Our starting design is a nanobody modelled against a GIY-YIG nuclease family protein from Spongiibacteraceae. All structures and binding effects here are computed estimates that experiments would have to confirm.

The target: MTTDTRPWWVYVLLCRDGRTYTGMALNVEARYEAHLSGRGSLFTRINKPVCIVGARQFNTRTEAHREELALKKAGRYWVRRWCRTNPYTQLSSS

The starting nanobody: QVQLQESGGGLVQAGGSLRLSCAASGRTDILHIMGWFRQAPGKEREFVAAILRITDITKYVDSVKGRFTISRDNSKNTVYLEMNSLKPEDTAVYYCGAGIPIPSGKRLRITMDYWGQGTQVTVSS

Backbone model:
């Protein structure tokens, strides 16, 4: 029995109505593209994503899954704080 | 429909301070970026500062860093621009803007779909 040590990410998407979607993936960019094309989830098919606002890499799948579950149960202020401490994107004036 | 109302402009001596406010009304749940642009006479409108509503990450033009602070209140319908150490070159009409950013890779391009009418800031030497 071995622990999955591949570089799993937990990520958070901002969606058009201001709600967030939390997921996990080995490749966040590829997963985001799947969400954009409607192949990601029902939630993001109905409420199209705007951007990836936060992401964090974990040493094991178990650690990533635990964090994903915690974020899915959390209120939106905790999720916003998590994204602020684990930023994925920067604002650009140009 | 979204409406933006600026306030707080005025005349101030160099080295002084002003606080601009921008209250948003209408369908504010779709506004993901809010910020400030300014336009001096004879010049194009230029970016000053913006804040991403969900995470409070900010961006400033280099000329105002350390002097200006953008923030928002807990209601998330109002943004502020605290302007300190004002210089004559800060003289301009300041516009509040709001909209949905455009992603480009890991960058979110600041774009504004809605604008206020502007508030005059004049800094005398």
């Amino acid at each position: 029995m071995t622990t999955d040590t591949r570089p799993w990410w937990v990520y958070v998407l901002l969606c058009r109505d201001g709600r967030t979607y939390t997921g996990m993936a080995l490749n966040v960019e590829a997963r985001y593209e799947a969400h954009l094309s409607g192949r990601g989830s029902l939630f993001t098919r109905i409420n199209k994503p705007v951007c990836i606002v936060g992401a964090r890499q974990f040493n094991t799948r178990t650690e990533a899954h635990r964090e994903e579950l915690a974020l899915k149960k959390a209120g939106r202020y905790w999720v916003r704080r998590w994204c602020r401490t684990n930023p994925y994107t920067q604002l650009s004036s140009s | 429909q979204v409406q933006l109302q600026e306030s707080g402009g005025g005349l101030v001596q160099a080295g002084g301070s002003l606080r601009l406010s921008c209250a948003a009304s209408g369908r504010t749940d779709i506004l993901h970026i809010m910020g400030w642009f300014r336009q001096a006479p004879g010049k194009e409108r230029e970016f000053v500062a913006a804040i991403l509503r969900i995470t409070d990450i900010t961006k400033y033009v280099d000329s105002v860093k350390g002097r200006f602070t953008i923030s928002r209140d807990n209601s998330k319908n109002t943004v502020y621009l605290e302007m300190n150490s004002l210089k004559p070159e800060d003289t301009a009409v300041y516009y509040c803007g709001a909209g949905i950013p455009i992603p480009s890779g890991k960058r979110l391009r600041i774009t504004m779909d809605y604008w206020g009418q502007g508030t005059q800031v004049t800094v005398s030497s």

Numbering runs sequentially along each chain, without an antibody scheme. The binder's CDR3 lies along the target's Q90–S92 strand, paired with it through backbone hydrogen bonds. CDR2 meets target L91 and the helix bearing R80, C83 and R84, while CDR1 reaches target L14 and R16. Each variant carries one replacement in the binder and is compared with the parent sequence, meaning the best design so far.

We begin with P103W in CDR3, where proline only grazes target Y32, V50 and C51. The predicted verdict is affinity-neutral. Tryptophan settles against target Y32, C51, I52, Y88 and T89, yet the added contact brings no clear benefit, and we keep the parent.

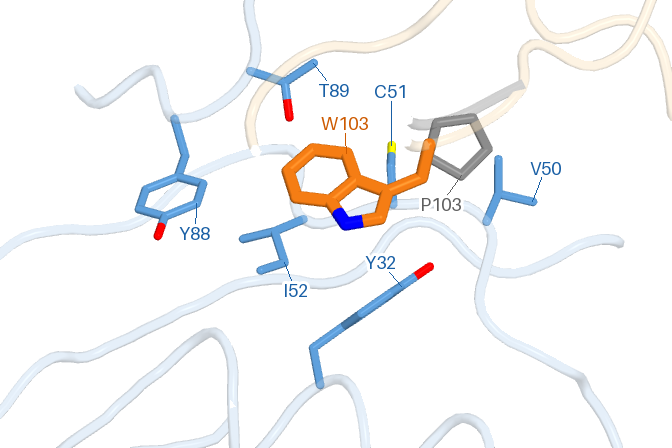
P103W near target Y32, C51, I52 and Y88, with the old side chain gray, the new one orange and target residues blue. Each close-up shows one of several predicted models, with close polar atoms joined by dashes; a bond that most other predictions lack is treated as absent in the text.

I110, in CDR3, rests on target L91 and S92 and shares a backbone hydrogen bond with S92. Introduce I110Q and we get a steep decline in predicted binding. The variant cannot be placed reliably. A polar amide is probably a poor substitute for isoleucine's hydrophobic cover over target L91.

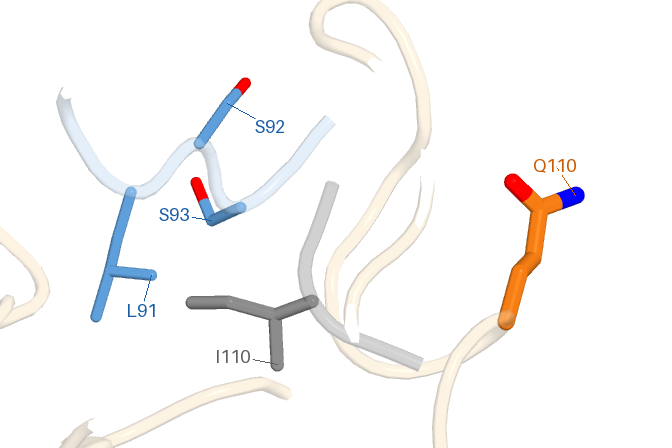
I110Q laid onto the parent's pose, beside target L91, S92 and S93.

Consider D56E in CDR2, where aspartate's backbone hydrogen-bonds to target R84. Predicted affinity is neither raised nor lowered. The longer glutamate forms a salt bridge with that arginine, but such pairs often earn little when water competes for both charges.

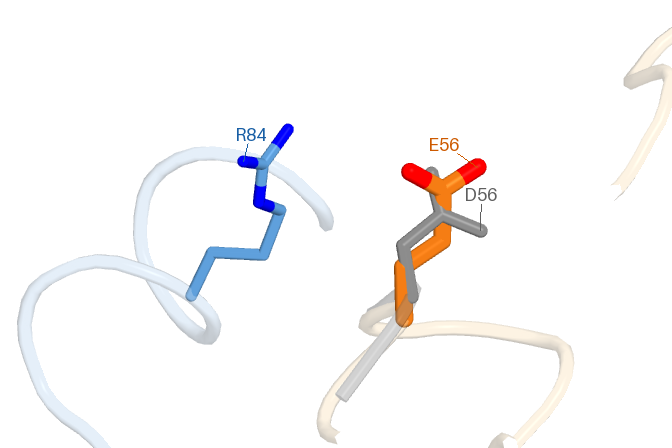
D56E beside target R84.

In CDR1, H32 leans on target L14 and R16 and hydrogen-bonds to the R16 backbone. The predicted effect of H32L is detrimental. Leucine keeps both neighbors and adds target V50, while binder P101 loses its hold on V50. Leucine cannot make histidine's hydrogen bond, which may be the main cost.

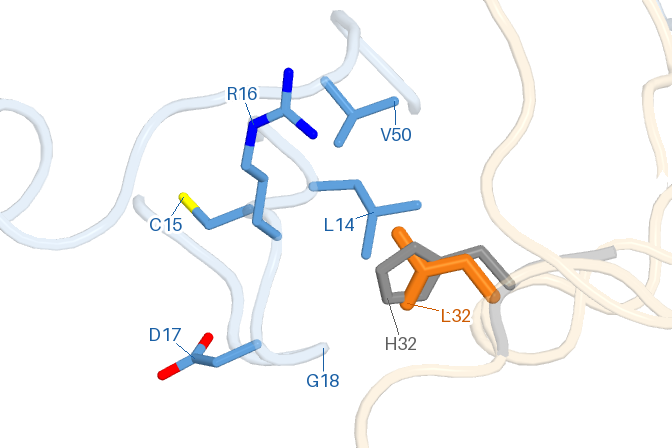
H32L among target L14, R16 and V50.

Next door, I33S replaces an isoleucine that just brushes target L91. The prediction is strongly affinity-reducing, with no dependable pose. So light a contact hardly explains that; perhaps isoleucine supports the binder's own loops.

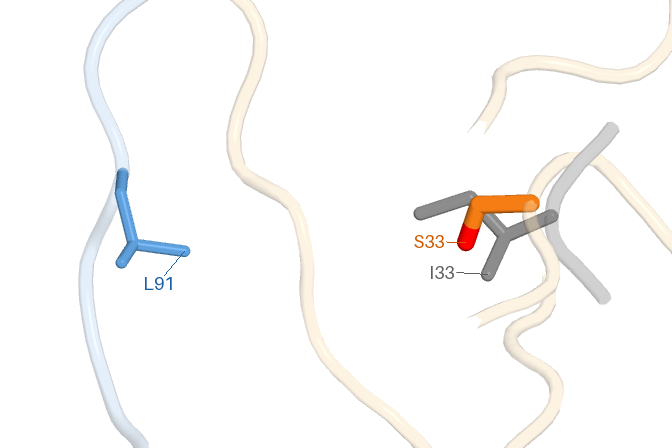
I33S near target L91.

Binder L108 sits against target C51, T89 and L91, its backbone bonded to Q90 and S92. Make the replacement L108Y and predicted binding falls sharply. No trustworthy arrangement emerges. Tyrosine may be too bulky to fit here while the backbones stay paired.

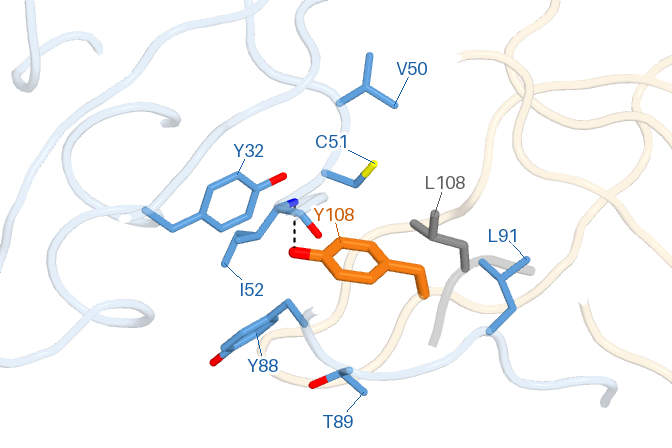
L108Y among target V50, C51, T89 and L91.

Take R109L, at a CDR3 arginine lying against target S94. Relative to the parent sequence, computed affinity holds about level. Leucine only skims target S92, which suggests that neither the charge nor the S94 contact matters much.

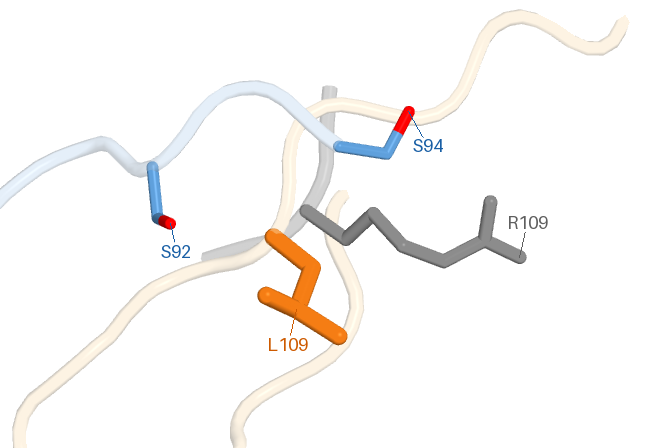
R109L beside target S92 and S94.

H32W returns to the histidine that meets target L14 and bonds to the R16 backbone. Its predicted effect is severely detrimental, and the binder has no well-defined position. Together with the leucine variant, this suggests that the site needs a compact ring with the right hydrogen-bonding geometry.

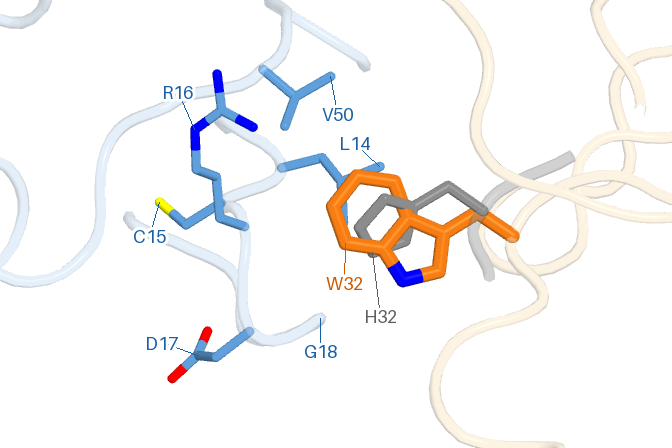
H32W among target L14, R16 and V50.

Back in CDR2, K59N changes a lysine resting on target L91. We can label it affinity-neutral in the prediction. Asparagine keeps that contact and hydrogen-bonds to the L91 backbone, possibly just making up for the shorter side chain.

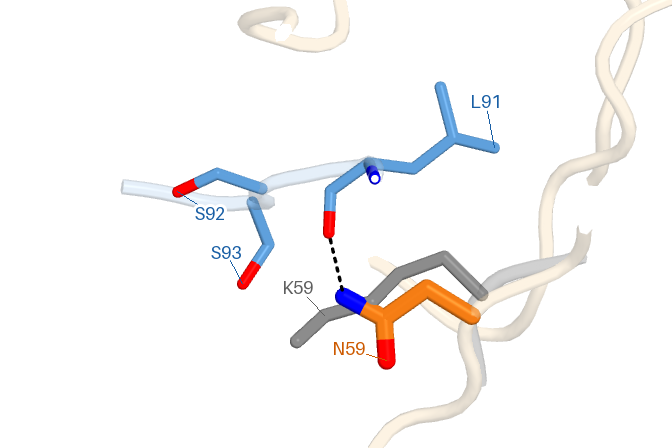
K59N beside target L91, S92 and S93.

Again we take the arginine against target S94. Introduce R109K and there is no real shift in predicted binding. Lysine makes only glancing contact with target S92 and S94. As leucine does equally well, this position appears permissive.

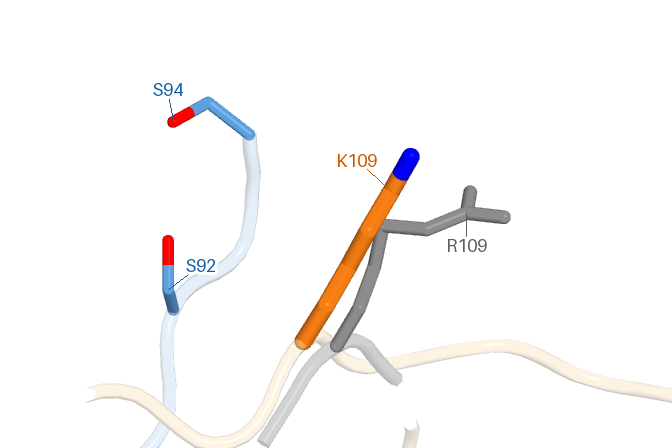
R109K beside target S92 and S94.

Now consider P101N, where a CDR3 proline presses on target V50. Predicted affinity is greatly lowered, and the pose becomes uncertain. Asparagine is more polar and more flexible, so it may spoil both the hydrophobic contact and the shape of the loop.

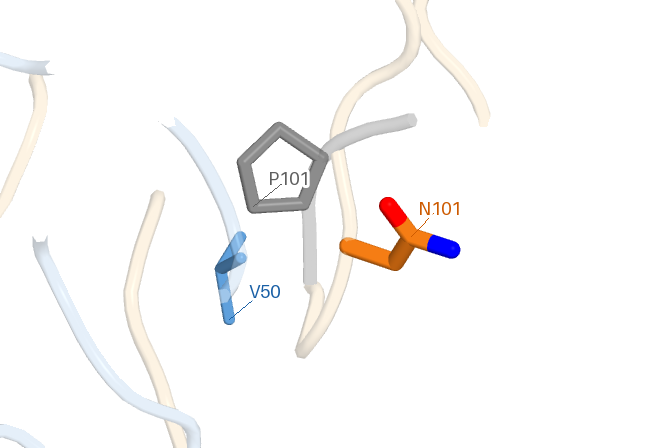
P101N laid onto the parent's pose, near target V50.

Binder R107 lies against target S92. The expected effect of R107K on binding is neutral. Lysine preserves the contact, so a long, positive side chain of either kind seems to serve. The starting design remains our parent sequence.

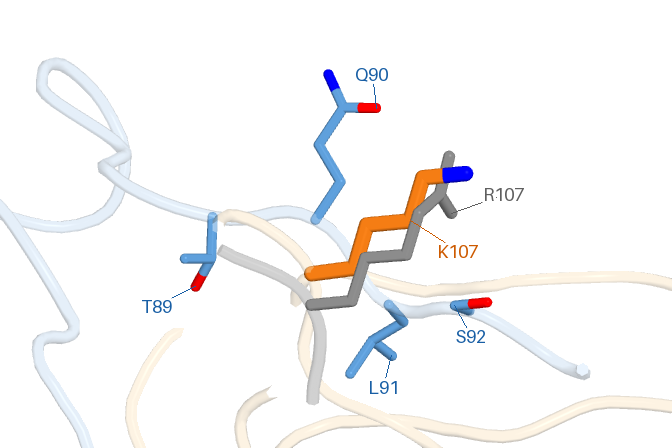
R107K alongside target T89 through S92.

I57N replaces a CDR2 isoleucine that contacts target L91. The predicted verdict is affinity-enhancing. Asparagine only lightly meets target T89 and L91, and binder R109 leaves target S94. These contacts do not explain the gain, though a polar group may suit this spot better. This variant becomes the parent sequence.

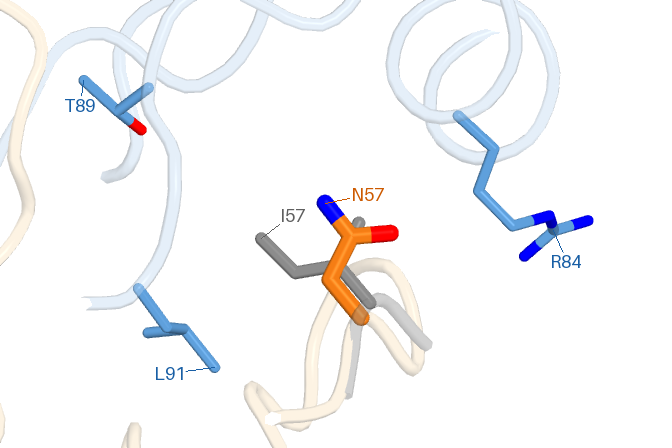
I57N near target R84, T89 and L91.

In CDR3, K106 rests on target Y88 and pairs its backbone with Q90. Bring in K106L and predicted binding declines. Leucine keeps both interactions, so the likely loss is lysine's charged tip, which suits the acidic target E29 nearby. We keep lysine.

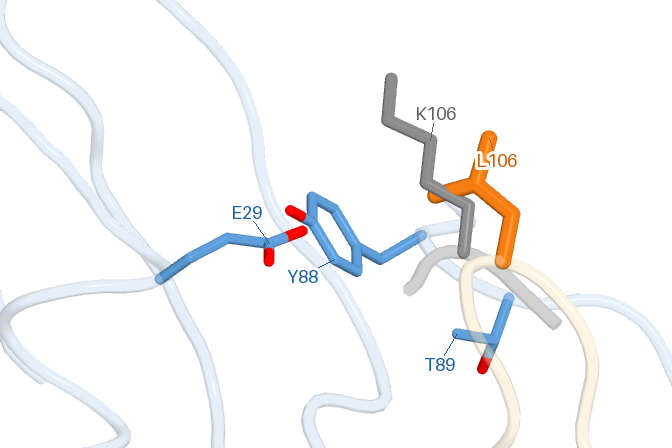
K106L near target E29, Y88 and T89.

Consider T55S in CDR2, where threonine now nestles against target C83 and R84. Computed affinity is much lower. Serine retains those neighbors, but binder I54 moves from target R80 toward T20 and V53, and binder P101 loses target V50. Threonine's methyl group may help hold the loop in place.

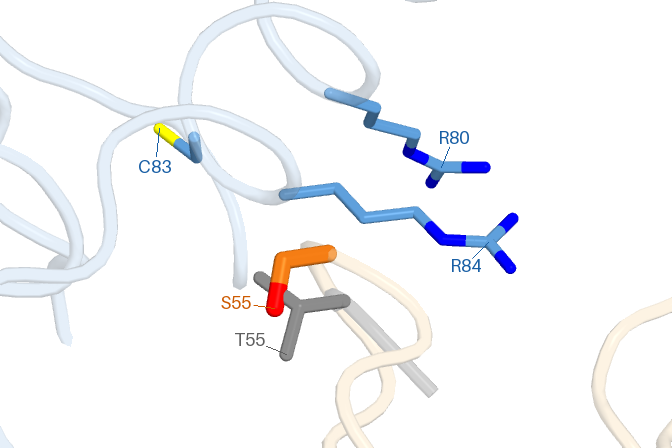
T55S beside target R80, C83 and R84.

K106R revisits the lysine that lies on target Y88 and pairs with the Q90 backbone. Its predicted effect is favorable. Arginine keeps both interactions and adds a hydrogen bond to the target's Y88 backbone. Given the leucine result, a long, positive hydrogen-bond donor seems to fit here. The parent sequence now carries I57N and K106R.

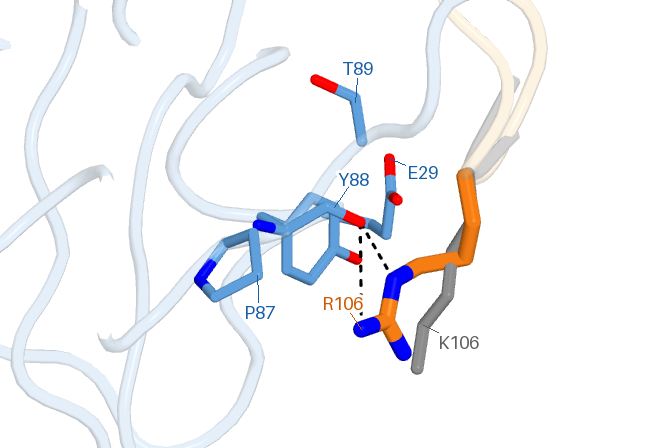
K106R near target E29, P87, Y88 and T89.

G105P changes the adjacent glycine, which has only faint contact with target E29, Y88 and T89. The prediction marks it as affinity-enhancing. Proline fits against target E29, Y32 and I52, with backbone hydrogen bonds to I52 and T89. Binder S104 gains a bond to target Y32 and binder N57 one to the target's T89 backbone, although binder I100, P103 and L108 each give up some contact. Proline probably stiffens the loop in a shape that matches this surface, and we keep it.

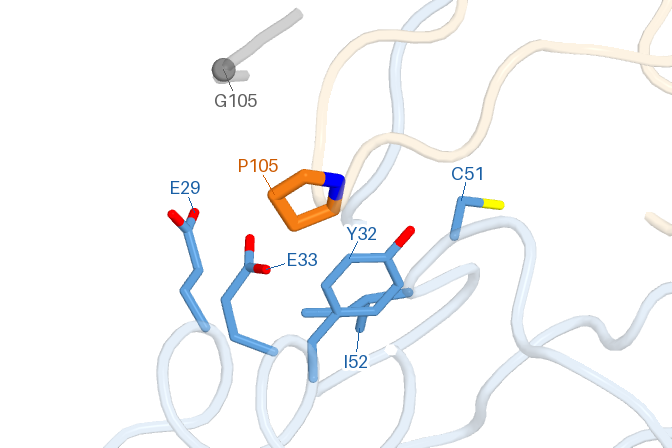
G105P near target E29, Y32 and I52, with the earlier binder laid onto the new pose.

The best design overall combines I57N, G105P and K106R. It has a confidently modelled interface and is predicted to bind far better than the starting nanobody.

Its sequence: QVQLQESGGGLVQAGGSLRLSCAASGRTDILHIMGWFRQAPGKEREFVAAILRITDNTKYVDSVKGRFTISRDNSKNTVYLEMNSLKPEDTAVYYCGAGIPIPSPRRLRITMDYWGQGTQVTVSS

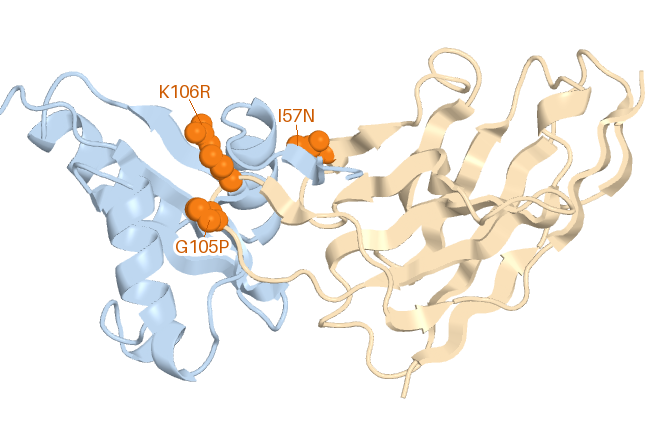
The final complex, with the target pale blue, the binder pale orange and the side chains that differ from the start as orange spheres.

So what does this target want from a binder? The predictions favor a CDR3 paired with the target's Q90–S92 strand, with leucine at binder position 108 and hydrophobic isoleucine at 110. They favor prolines at binder positions 101 and 105, against target V50 and the patch around target Y32 and I52. At 106 they favor arginine, which in the final model forms a salt bridge with target E29. In the other loops they prefer histidine at 32 to bond with the target's R16 backbone, isoleucine at 33, threonine at 55 and polar asparagine at 57.

Binder positions 56, 59, 103, 107 and 109 tolerate the replacements tried, and new contacts there bring no clear predicted gain. The predictions argue against large aromatics at 32 and 108, leucine at 32 and 106, polar replacements at 33, 101 and 110, and even the loss of a methyl group at 55.